User: The target is lysozyme from an unclassified Acidiphilium.
Target sequence: MSETTTDPALALACGLARQFEGCVLHPYQDPGGIWTIGYGATWLLDGSEVTADTPAITQADADVLLSKQMADFLRDVDGLVTVPLNPNQAAALTDFAFNLGAGALAQSTLLRLLNAGDYAGAAGQFPLWVHQGDQVLPGLVRRRRAERYLFEKPWHDTDPA
Starting minibinder sequence: SRRELYRLAGEVYLKAVESDDPEEAFRYGKRVVSEYRKRSGPENARRLLYYVIKGFRYKFGLR
All structures and binding outcomes here are model predictions rather than measurements.

Real talk, is G10S with L49Y bad news for binding?

Reply: Yes, predicted binding suffers. The binder's G10 grazes target G103 and Q107, while its L49 has no steady contact. The mutant cannot be placed reliably. Serine may crowd a close approach, but either mutation could be responsible.

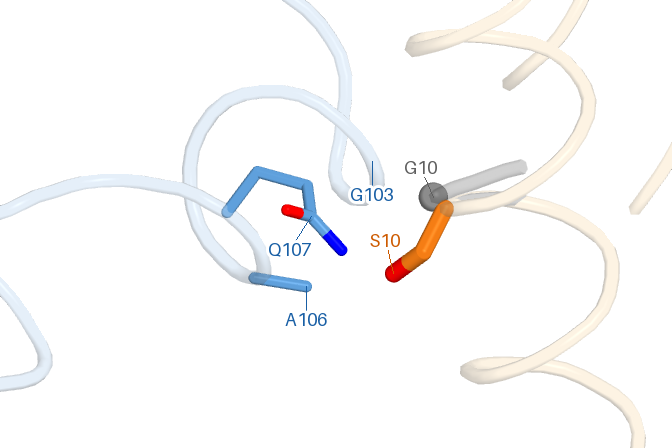
G10S near target G103, A106 and Q107, with the old side chain gray, the new one orange and target residues blue. Here and below, any dashes link polar atoms that lie close in one sampled model; the text goes by what most predictions agree on, which may be fewer bonds.

User: Could Y58F boost binding?

Reply: No, predicted binding stays level. Both rings rest against target L100, W129 and L140, so the hydroxyl seems dispensable on this hydrophobic patch. The parent sequence stays.

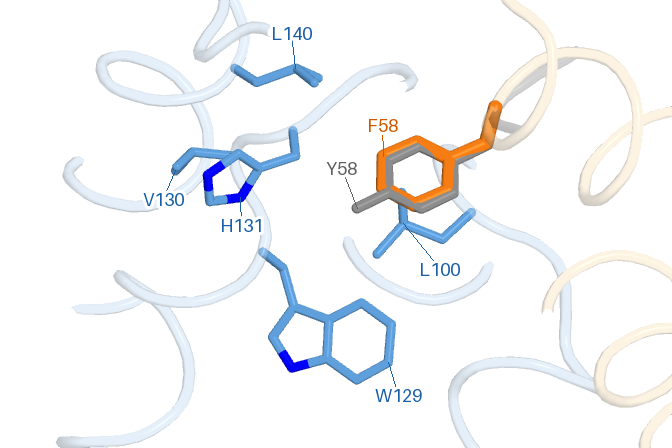
Y58F near target L100, W129 and L140.

User: With Y50M and K54Y, would the binder hold on more firmly?

Reply: No, less firmly, the model predicts. In the parent sequence, Y50 lies against target W43, Q69 and F73 and hydrogen-bonds to the G40 backbone, while the binder's K54 bonds to the target's F98 backbone. The mutant has no dependable placement, so the two effects cannot be separated.

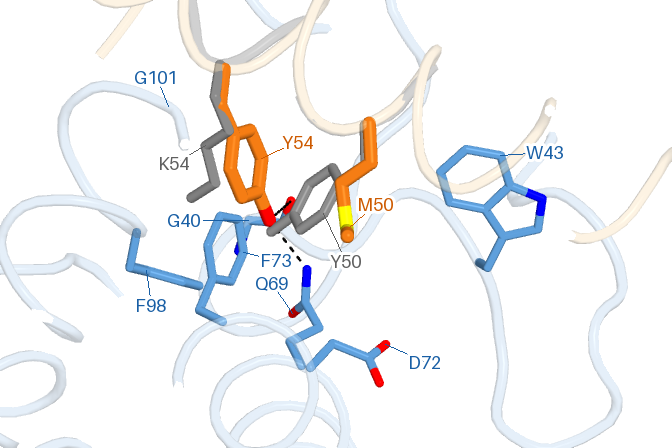
Y50M and K54Y near target W43, F73, F98 and G101.

User: What is your best estimate for L14F: does it strengthen, weaken or preserve binding?

Reply: It weakens binding, by this prediction. The binder's L14 touches target Q107, and with phenylalanine the complex becomes uncertain. A rigid, larger ring may fit poorly there.

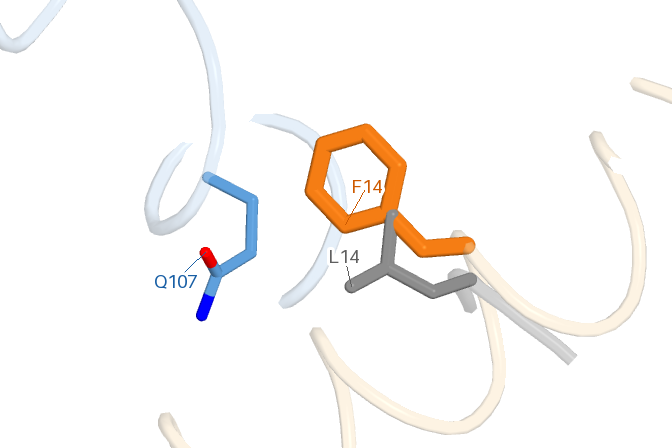
L14F near target Q107.

User: How do R47Q and R63Q alter recognition of the target?

Reply: Predicted recognition is essentially unchanged, so neither is kept. Binder R47 gives up a salt bridge to target D72 but also escapes the like charge of R75, which may compensate. Binder R63 only brushed target Q132.

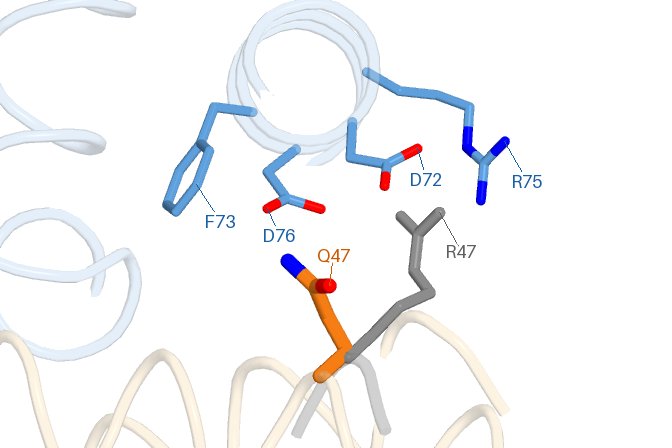
R47Q near target D72, R75 and D76.

User: Is the mutant with A9L and R57F going to bind worse?

Reply: Yes, far worse in the prediction, with no trustworthy placement. Binder R57 forms a salt bridge with target D30 and hydrogen bonds to T36 and the G40 backbone, which phenylalanine cannot replace. Leucine could also crowd target G103, which binder A9 just reaches.

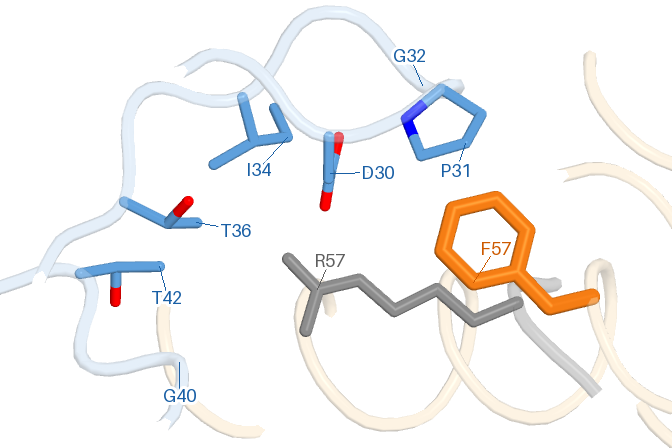
R57F near target D30, T36 and G40.

User: Is I53A with K54E bad news?

Reply: Yes, predicted binding falls sharply and the placement becomes unreliable. Binder I53 covers target I34 and T42, which alanine is probably too short to do. Glutamate, unlike the binder's K54, cannot donate a side-chain hydrogen bond to the backbone of target F98. Either loss could matter.

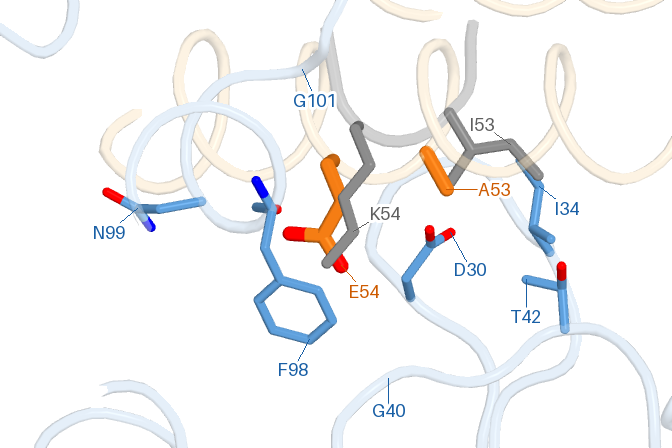
I53A and K54E near target I34, T42 and F98.

User: Could L62I boost binding?

Reply: No, binding is expected to stay level. Either side chain in this binder loop touches target P31, as suits two similar hydrophobic residues. Binder K54 gains contact with target F73, to no evident benefit.

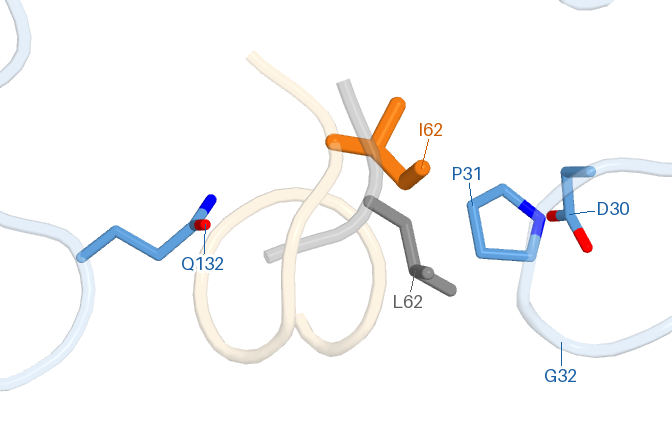
L62I near target P31 and Q132.

User: Would R46N give a firmer hold?

Reply: No, the predicted hold is looser, and the binder's position becomes uncertain. Its R46 lies against target W43. Arginine suits an aromatic surface, and asparagine probably lacks the reach and charge to substitute.

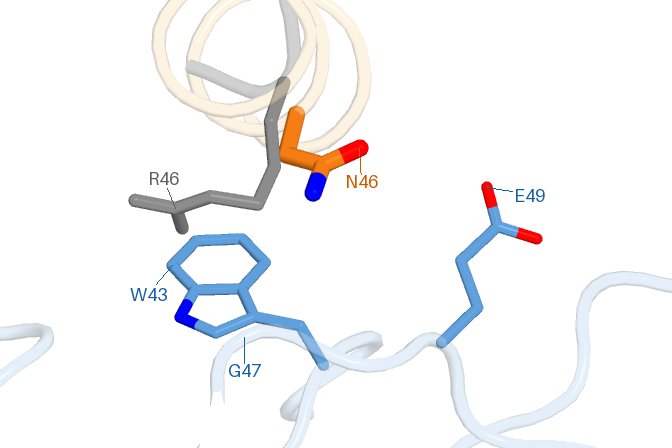
R46N near target W43, G47 and E49.

User: Does E11Q with Y50L strengthen, weaken or preserve binding?

Reply: The pair preserves it, by this prediction. Binder L50 keeps target W43 and F73 but loses Q69 and the hydrogen bond to G40, suggesting that hydrophobic cover matters more than that bond. Binder E11 loses only a faint contact with target Q107. The parent sequence is still the starting one.

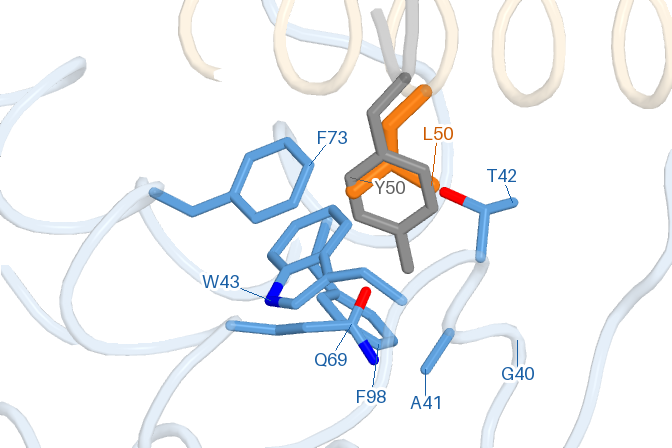
Y50L near target G40, W43, Q69 and F73.

User: How does Y51S alter recognition?

Reply: Predicted recognition improves. Binder Y51 lies against target F73, D76 and A102 and hydrogen-bonds to D76. Serine trades these for a hydrogen bond to the A102 backbone, and binder Y50 now reaches target F98. The smaller side chain may let the helix settle better. This mutant becomes the parent sequence.

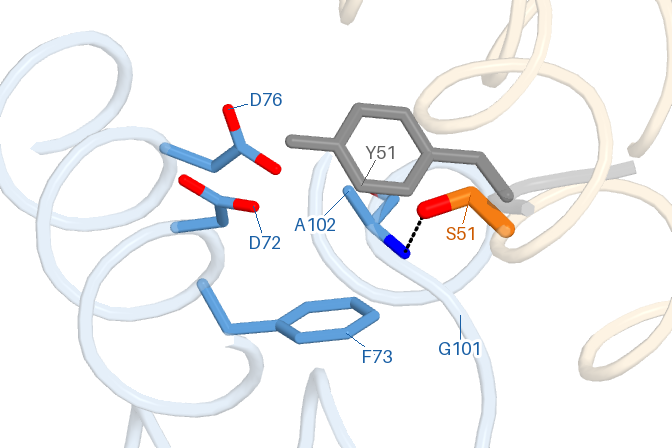
Y51S near target F73, D76 and A102.

User: Will the mutant with L14W and K54E bind worse?

Reply: Yes, far worse, according to the model. Binder W14 loses leucine's contact with target Q107. Binder K54 sits against target F98, N99, L100 and G101, which glutamate hardly reaches. Backbone carbonyls there and the nearby target E21 plausibly prefer a positive charge, though K54E is not isolated and L14F already suggests that large rings fit badly at binder position 14.

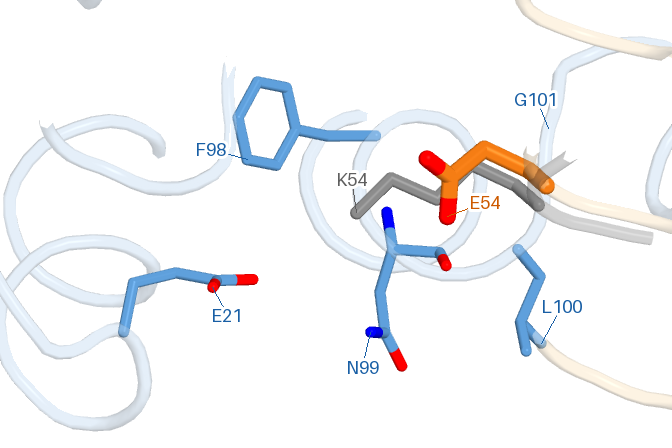
K54E near target E21, F98, N99, L100 and G101.

User: Is P22S bad news?

Reply: No, the predicted news is neutral. Neither residue at this spot in the binder's second helix makes steady contact with the target, and the mutation is not kept.

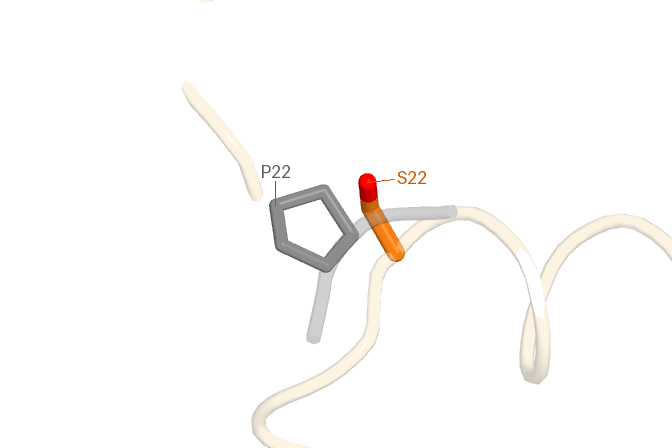
P22S, with no target residue close enough to draw.

User: Could Y6L with Y13F boost binding?

Reply: Yes, the predicted boost is large. Binder L6 covers target D76, G79 and L80, as tyrosine did. Binder F13 keeps target G103, A104 and Q107 and adds W129. Elsewhere, binder R2 gains a hydrogen bond to the target's D72 backbone, while binder Y50 and Y58 lose some contacts. Smaller, nonpolar side chains may seat the first helix better, but neither mutation can take sole credit. Both join Y51S in the parent sequence.

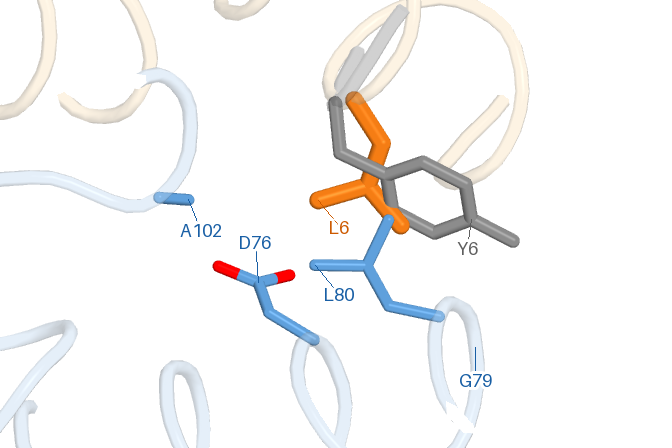
Y6L near target D76, G79 and L80.

User: Would G55T with Y58F hold the target more firmly?

Reply: No, about as firmly in the model. Binder T55 hydrogen-bonds to the backbone of target L100, which glycine only skims. Binder F58 retains target L100 and W129, swaps H131 for L140 and moves its backbone hydrogen bond from G133 to Q132. The parent sequence stands.

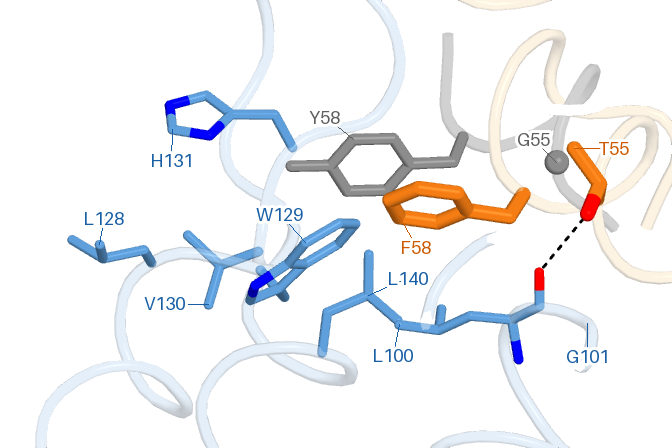
G55T and Y58F near target L100, W129, H131 and L140.

User: What is your estimate for G55T alone?

Reply: It preserves predicted binding. The bond to target L100 appears again, but binder R2, S51 and K54 lose contacts with target D72, G101 and L100, respectively. Gains and losses may cancel, so a new hydrogen bond need not mean a better design.

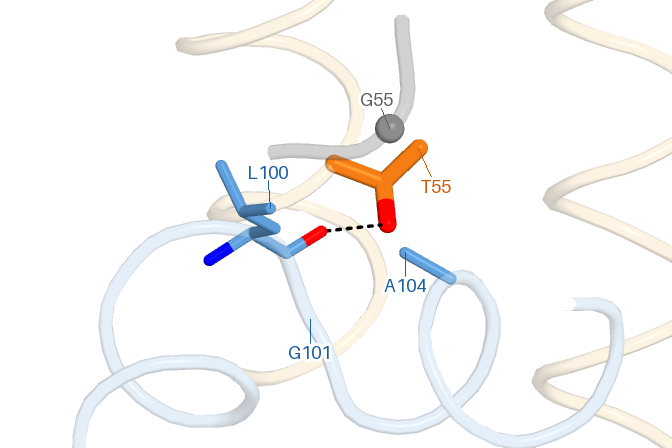
G55T near target L100, G101 and A104.

User: How do L6Y and Y50R alter recognition?

Reply: Predicted recognition worsens greatly. Binder Y6 touches the same target residues as leucine, so its contact partners explain little. Binder R50 keeps target F73, loses Q69 and forms a salt bridge with D72, while binder R2 loses its bond to the D72 backbone. Restoring tyrosine may undo part of the earlier gain, and arginine may suit F73 poorly, but their shares are unknown.

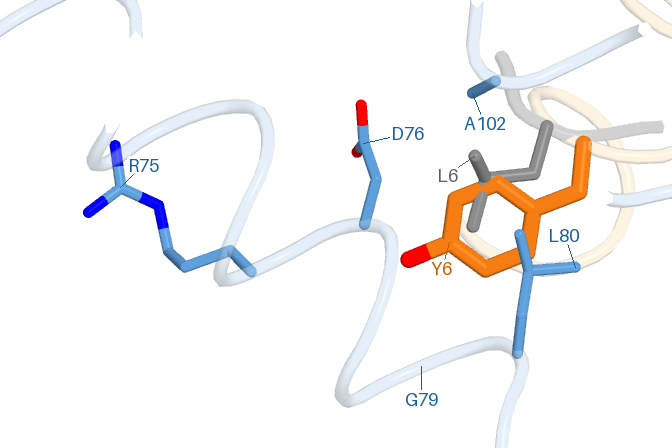
L6Y near target D76, G79 and L80.

User: Is the R2K mutant going to bind worse?

Reply: Yes, it is predicted to. Binder R2 forms a salt bridge with target D76 and a hydrogen bond to the D72 backbone. Lysine loses both, bonding to the R75 backbone while staying near that residue's positive charge. Arginine's broad, branched tip seems to matter beyond charge alone.

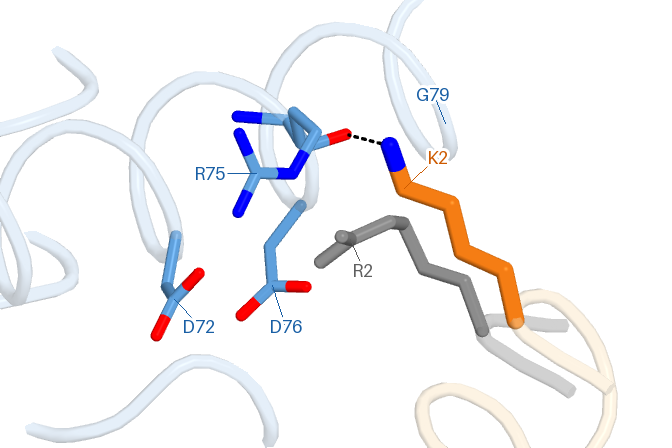
R2K near target D72, R75 and D76.

User: Real talk, is R3Q with Y58F bad news?

Reply: No, the prediction is neutral. Binder Q3 hydrogen-bonds to the backbone of target G79, where arginine had no steady contact. Binder F58 loses target L100 but keeps W129, H131 and the backbone bond to G133. Neither mutation is kept.

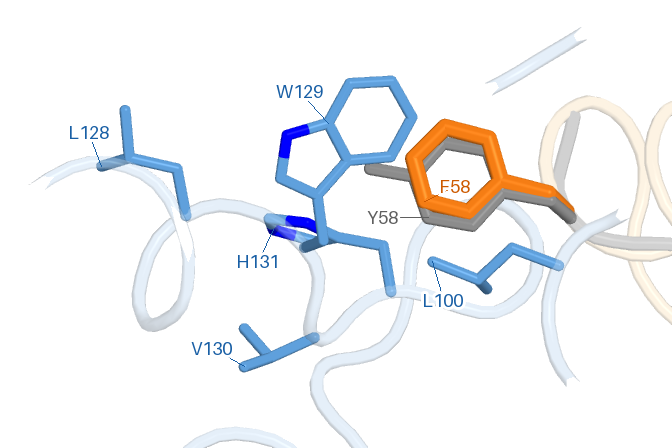
Y58F near target L100, W129 and H131.

User: Which design is best overall?

Reply: The one carrying Y6L, Y13F and Y51S. It is predicted to bind far better than the starting design, with a confidently modelled interface.
Final sequence: SRRELLRLAGEVFLKAVESDDPEEAFRYGKRVVSEYRKRSGPENARRLLYSVIKGFRYKFGLR

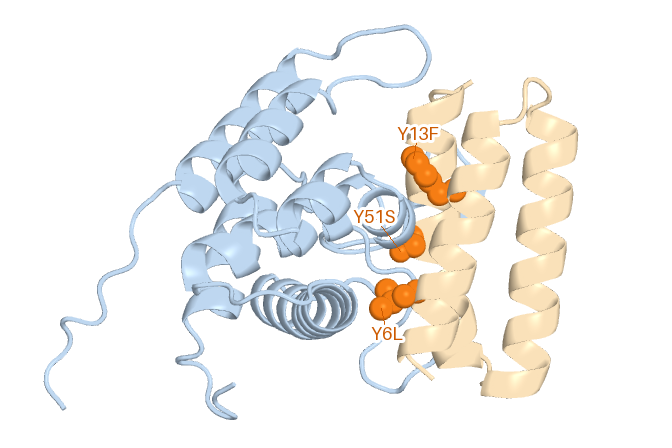
The final complex, with the target pale blue, the binder pale orange and side chains that differ from the start as orange spheres.

User: What does this target want from a binder?

Reply: The predictions favor compact nonpolar contacts flanked by well-placed positive charges. On the binder's first helix, they favor arginine at 2 for target D76, leucine at 6 against G79 and L80, and phenylalanine at 13 against A104 and W129, the last two supported as a pair. Binder G10 and L14 are best left as they are.

On the third helix, they favor a small serine at 51 by the target's A102 backbone and arginine at 46, which pairs with target E49 in the final model. Binder position 50 takes tyrosine or leucine against target F73, and 58 takes tyrosine or phenylalanine against W129. Binder I53, K54 and R57, meeting target I34, L100 and D30, look worth keeping, although that evidence comes from double mutants.

The predictions argue against large rings at binder position 14, lysine at 2 and asparagine at 46, and more tentatively against glutamate at 54, phenylalanine at 57 and arginine at 50. Extra hydrogen bonds from binder positions 3 and 55 bring no clear predicted gain.